# Antibody Fv design against a Helicobacter DUF1353 domain-containing protein

Target sequence: MRSFTSELRLIMSDKGESITLLEGFYYYRAPLRLDIMGEKLEHCIIVPKGFRSDGFSNFGAHFFVNKFGRGLKCAILHDYLCEQFHKGKISRKEADEIFLESMLETKAFNPLKARLIYACVRAFALLKGYE

Starting Fv: VH: EVQLQESGPSLVKPSQTLSLTCSVTGDSVTSRAYSWIRKFPGNKLEYMGYINAKGNTGYHPSLKSRISITRDTSKNQYYLQLNSVTTEDTATYYCARGNDGYWGQGTSVTVSS VL: DIVLTQSPATLSVTPGDSVSLSCRASQSEGNYIHWYQQKSHESPRLLIKYVVRLESGIPSRFSGSGSGTDFTLSINSVETEDFGMYFCQQVSRKTITFGGGTKLEIK

Predicted starting complex, target first:
């Protein structure tokens, strides 16, 4: 399993409209590069302590994501990556691809549902003109 | 079931060449990178070098002038050769695969007159 | 040239205490820190890869954290079998190196 922790520690606002992480959590990606030995160099994305998510950046994700399921970590990861996109650190397409990857790897949803969620997220991004 | 086993002399005289063999079972020595690491008295680890799947090597800069790592694919073994040893080369020597936690049991080598 | 500095050099604790072991890199090469445990007369045992990934068979009382240049191995409620040496290692596109180690010993 990718390196999501077994516990998610957060504070949720009164109306459930935002969360703030009490502890950071981690997502471990499939390898895209090689280390100095030519072995697969896997990437760890760290969502930091104190990260605030204000309702999950993508409208489509709200319809499918269980607030108390494995999908919640995936949604928070995606919100973080979307913030990184706005800071110029990552393309929106890559952020959305990592979201799909995380849903499939953690089995947060069956593959069909995960791909439908991804399609909604891509459609939203394209309508906003995000790359 | 990947297993690695070091073999070689336990005592080497100063100025001689230390030669160790790592025998690999459960995997091909050409499928992954394989490494030599040593642990000094005083519990310090030093990464010595590797031979990768393509057969290319990389070595710790302080050892580069006297270290050689080679392999024999027909025996599924790889080798450490360390020239001109001194008492400071006294250590336990380990072979290991990549970064995935497969280590040999280690072999203790003493360099002494 | 990357140096990994582990602190403290020795940590004396009673079983049941919770502890944190520090690994600090001289410069950032990404989050490519691994943690090993080595008990007397044994080979090093991989505990954690890539800062946070707990390896199969490793007890959940072990955890890793950090990013950039500052990394931590935490042991929640130390057990008697946990005493020994702990090493951080970085394996990146450019470097392979071990930290100087922390000895965890019984008080």

Nothing was tested at the bench, so all structures and binding outcomes here are computed predictions.

## Heavy Y50L, light R93M and light T95H

The first candidate combined heavy Y50L, light R93M and light T95H (numbered sequentially along each chain) and ranked lower than its parent, the starting Fv. Heavy Y50 had hydrogen-bonded to the backbone of target I36 and rested against M37. Light R93 had lain against target R33 despite their shared charge, while light T95 only grazed target I36.

The candidate could not be placed reliably on the target. Leucine lacks tyrosine's hydrogen-bonding hydroxyl, a plausible cost, but the swaps were not separated.

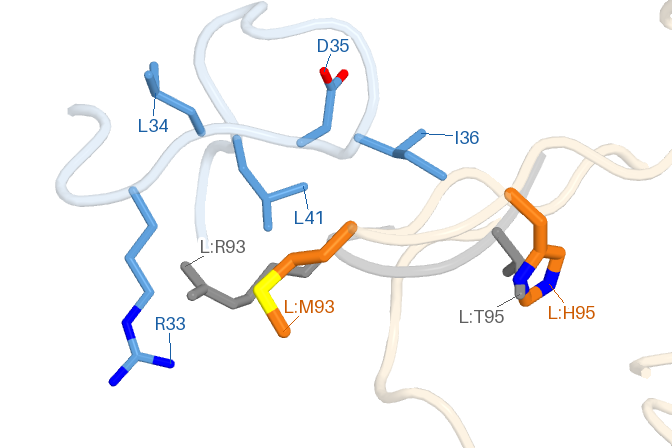
Light R93M and T95H overlaid on the parent's pose near target R33 and I36, with old side chains gray, new ones orange and target residues blue. Here and below, any dashes link polar atoms that lie close in one sampled model; only those that persist from model to model count as bonds in the text.

## Heavy A33K and light R53K

Heavy A33K with light R53K came out behind in the prediction. Heavy A33 had sat against target M37 and E39, its backbone hydrogen-bonded to E39. Light R53 had formed a salt bridge with target E42 and both packed against and hydrogen-bonded to target Y28.

No dependable pose emerged. Lysine may have crowded the alanine's site, or failed to reproduce the contacts of arginine's flat guanidinium group.

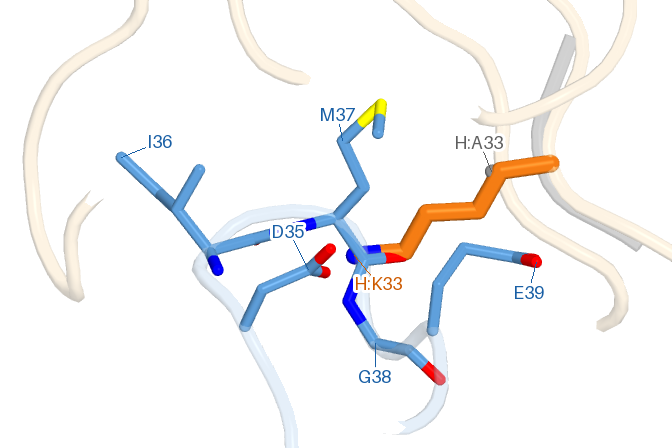
Heavy A33K overlaid on the parent's pose beside target M37, G38 and E39.

## Heavy A33Q and light Y32F

Pairing heavy A33Q with light Y32F gave a poorer predicted binder. Glutamine added length where alanine had fitted against target M37 and E39, and phenylalanine removed the hydroxyl from a ring that had touched target L41. The new contacts were uncertain, so crowding at heavy 33 remained only a possibility.

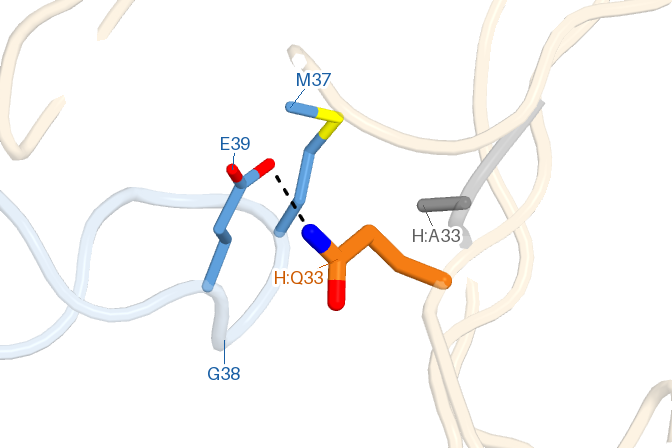
Heavy A33Q with target M37, G38 and E39.

## Heavy A33N and light Y50E

The candidate carrying heavy A33N and light Y50E was predicted to bind more weakly. Light Y50, in CDR-L2, had packed against target Y28, L41 and E42 and hydrogen-bonded to the backbone of K40 and E42.

Glutamate gave up that ring and would have brought negative charge near target E42, while asparagine again enlarged heavy 33. Either could have mattered, and the modelled complex was too uncertain to tell.

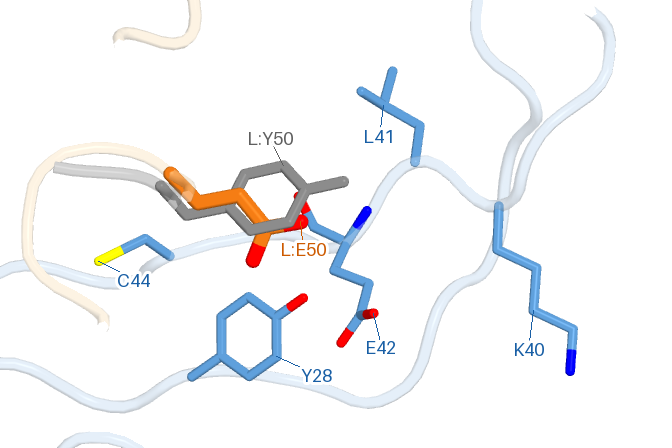
Light Y50E overlaid on the parent's pose among target Y28, K40, L41 and E42.

## Heavy S35A, heavy N52H and light R53H

Together, heavy S35A, heavy N52H and light R53H were computed to be unfavorable, leaving the starting Fv as the parent. Both heavy residues had only brushed target M37. Histidine at light 53, shorter than arginine and mostly neutral, was unlikely to preserve the salt bridge to target E42, though no trustworthy pose was available to confirm this.

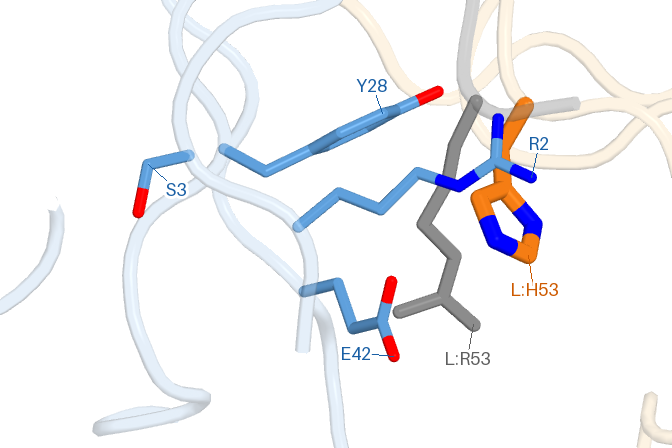
Light R53H with target R2, Y28 and E42.

## Heavy N99S and light V52S

Heavy N99S with light V52S ranked higher and became the parent. In CDR-H3, heavy 99 lost its hydrogen bond to target D35 and now just skimmed M37. Light S52 kept valine's contact with target Y26 and added a hydrogen bond from its own backbone to target Y28.

Nearby, light V51 gained packing on target Y26, and light N31 bonded to the backbone of target C44. A better-seated light chain may have outweighed both the lost bond and a new approach of heavy D100 to the like-charged target E39. Neither serine was tried alone.

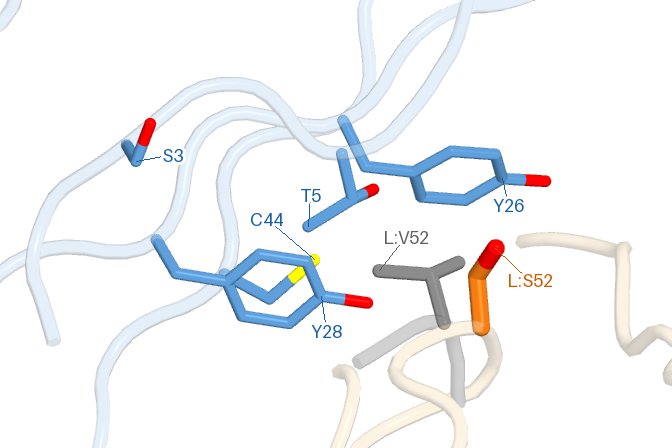
Light V52S with target Y26, Y28 and C44.

## Light Y32V

On its own, light Y32V ranked far lower than the new parent. The CDR-L1 tyrosine had covered target L41, and with valine the Fv found no convincing placement. A short, branched side chain probably could not supply that packing in this version of the loop.

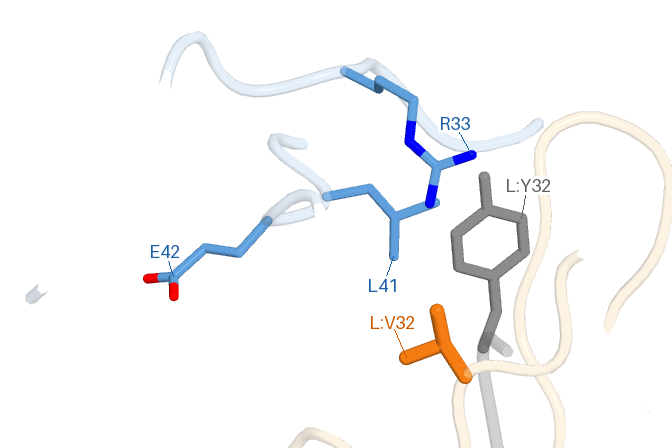
Light Y32V with target R33, L41 and E42.

## Light Y32F and light Y50N

Light Y32F plus light Y50N came out far behind in the prediction. Both tyrosines had contacted target L41, and light Y50 had also engaged target Y28, K40 and E42. The resulting geometry was unresolved. Losing the ring at light 50 was the more drastic change, but light Y32F had also appeared in an earlier losing candidate and could not be cleared.

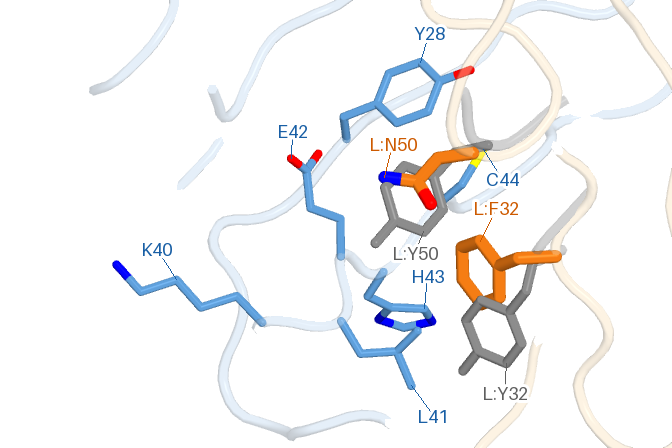
Light Y50N and Y32F overlaid on the parent's pose near target Y28, L41 and E42.

## Light S92D

The single swap light S92D was predicted to bind more tightly and was carried forward. This CDR-L3 residue made the same backbone-to-backbone hydrogen bond with target I36 before and after, so its own contacts did not explain the gain. Elsewhere, heavy D100 no longer sat close to target E39, which may have eased repulsion.

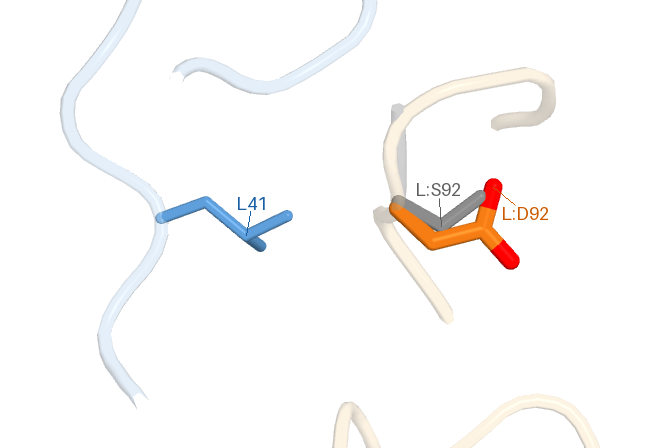
Light S92D with target L41.

## Heavy Y50R

Heavy Y50R made a far poorer predicted binder. In the parent, this CDR-H2 tyrosine had lain against target I36 and M37 while hydrogen-bonding to the I36 backbone. Arginine's contacts could not be established. It can donate hydrogen bonds too, but a flexible, charged side chain was presumably a poor match for these nonpolar residues.

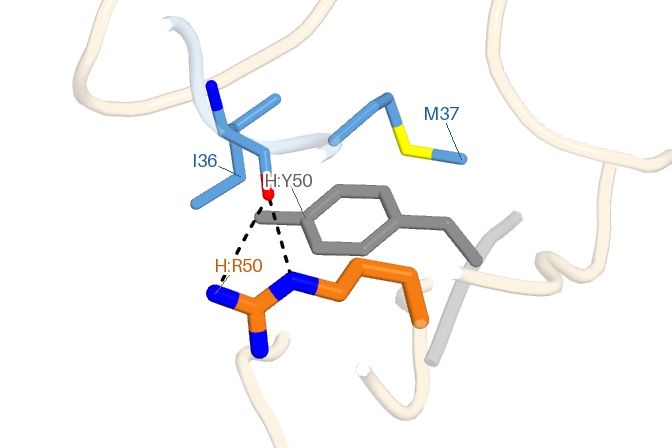
Heavy Y50R with target I36 and M37.

## Heavy N52Q, light G30Y and light Y32A

The candidate with heavy N52Q, light G30Y and light Y32A came out ahead in the prediction and took over as the parent. Longer by a methylene, heavy Q52 reached the backbone of target I36 with a hydrogen bond and packed against M37. Light G30 had made no steady contact, whereas tyrosine lay against target R33, L41 and H43 and paired backbone to backbone with C44.

Light A32 scarcely reached target L41. Around it, the light E29 backbone gained a hydrogen bond to target H43 and light V51 met target C44, while light S67 left target I46. Since shrinking light 32 alone had been so costly, the ring at light 30 plausibly took over the job of covering L41, although no swap could be credited individually.

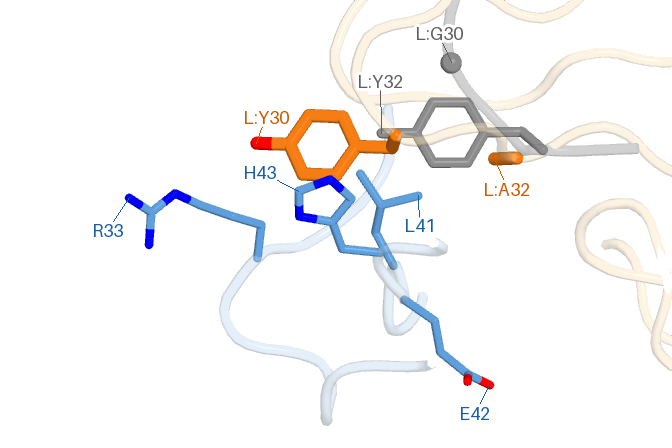
Light G30Y and Y32A with target R33, L41 and H43.

## Heavy G98I

Heavy G98I ranked about level with the parent and was not kept. Isoleucine packed against target M37, which glycine had hardly reached, and heavy S99 picked up contact with target E39. The added packing brought no clear predicted benefit, for reasons the contacts did not reveal.

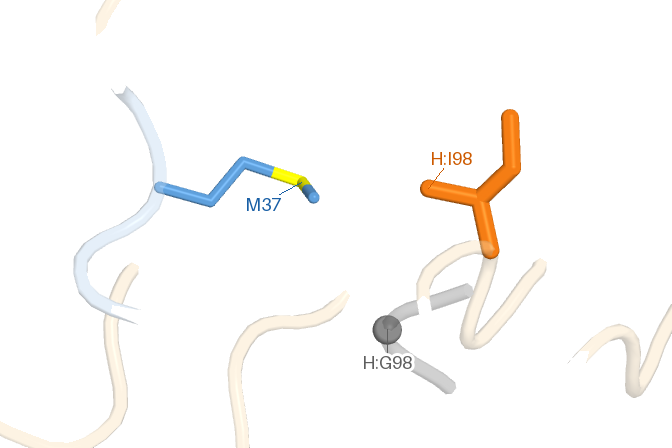
Heavy G98I with target M37.

## Light Y30D, light V91T and light R93E

Combining light Y30D, V91T and R93E was computed to be strongly unfavorable. Light E93 replaced a like-charge pairing with a salt bridge to target R33, and light T91 retained contact with target D35.

Light D30, however, lost tyrosine's packing on target R33, L41 and H43 and its backbone bond to C44. Light E29 also let go of target H43, and light N31 and V51 stopped packing on target C44. These losses probably overwhelmed any benefit from the charge pair.

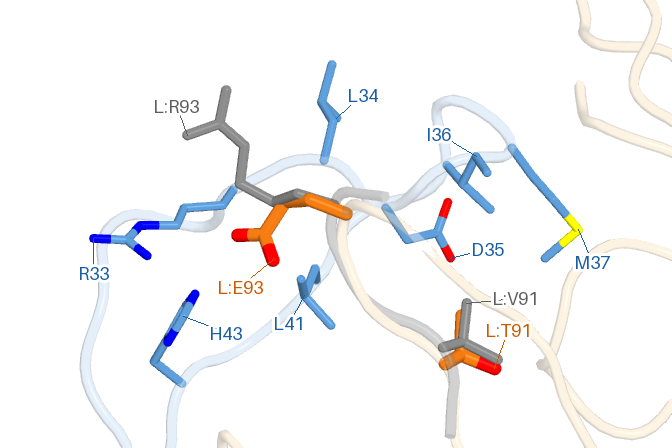
Light R93E and V91T with target R33, D35 and L41.

## Light E29Q and light K94I

With light E29Q and light K94I, the Fv was predicted to bind much more weakly. Light 29 lost its backbone hydrogen bond to target H43, and light 94 its faint contact with target I36. Packing of light V51 on target C44 and light R53 on target Y28 also disappeared. Because glutamine offers the same backbone as glutamate, an indirect shift in loop shape or seating seemed likely.

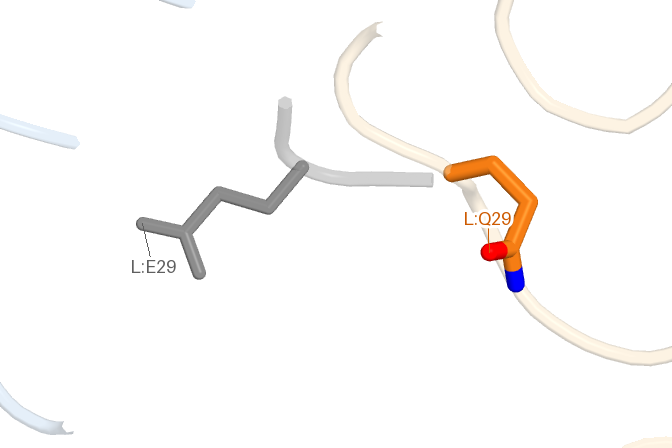
Light E29Q, with the parent overlaid on the candidate's pose and no target residue near enough to draw.

## Heavy S99Q, light N31Y and light R93K

Heavy S99Q, light N31Y and light R93K together ranked far lower. Heavy Q99 gained packing on target M37, but light Y31 merely grazed target H43, giving up asparagine's bond to the C44 backbone and its packing on C44 and I46. Light K93 made only glancing contacts where arginine had rested on target R33 and L41.

Light Y30 also left target R33 and L41 and picked up I45, and light E29 lost its bond to target H43. The pattern suggested a displaced CDR-L1, perhaps from the bulk at light 31.

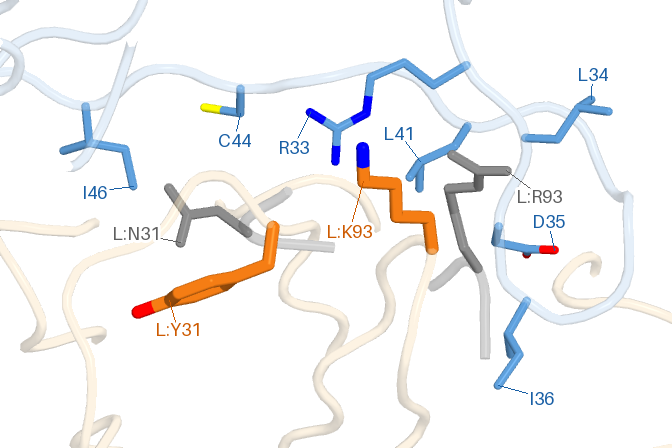
Light R93K and N31Y with target R33, L41, C44 and I46.

## The final design and the target's preferences

The best design carried heavy N52Q and N99S with light G30Y, Y32A, V52S and S92D. It ranked far higher than the starting Fv, and its interface was modelled with confidence.

Final Fv: VH: EVQLQESGPSLVKPSQTLSLTCSVTGDSVTSRAYSWIRKFPGNKLEYMGYIQAKGNTGYHPSLKSRISITRDTSKNQYYLQLNSVTTEDTATYYCARGSDGYWGQGTSVTVSS VL: DIVLTQSPATLSVTPGDSVSLSCRASQSEYNAIHWYQQKSHESPRLLIKYVSRLESGIPSRFSGSGSGTDFTLSINSVETEDFGMYFCQQVDRKTITFGGGTKLEIK

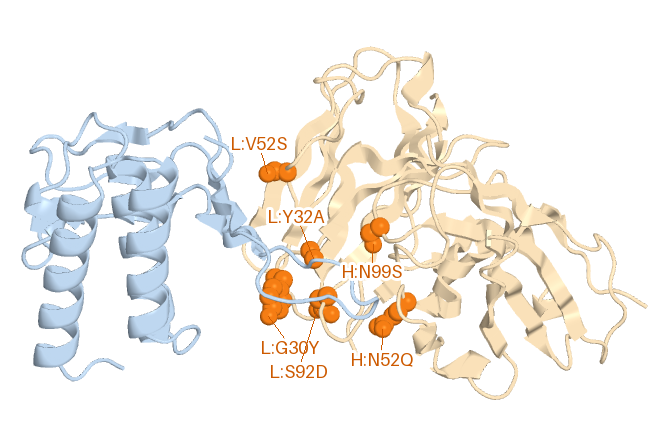
The final complex, with the target pale blue, the Fv pale orange and side chains that differ from the start as orange spheres.

Along the target loop from I36 to E39, the predictions favored nonpolar packing combined with hydrogen bonds to exposed backbone. Heavy Y50 and Q52 supplied both, supported by light I96 and the backbone of light D92, while heavy R32 paired with target E39. Heavy 33 appeared best left small, although its larger replacements always came with another swap.

Around target L41, the predictions favored an aromatic ring from CDR-L1, at light 32 initially and light 30 finally, with a compact asparagine at light 31 bonding to the target C44 backbone. Target Y26, Y28 and E42 were best served by tyrosine at light 50, valine at 51, a small polar serine at 52 and arginine at 53.

The predictions argued against arginine at heavy 50, against removing the ring at light 30 or 50, and against shrinking light 32 without other cover for target L41. Extra bulk against target M37 from CDR-H3 brought no computed gain, and a new salt bridge to target R33 did not rescue a candidate that had lost much of its CDR-L1 packing.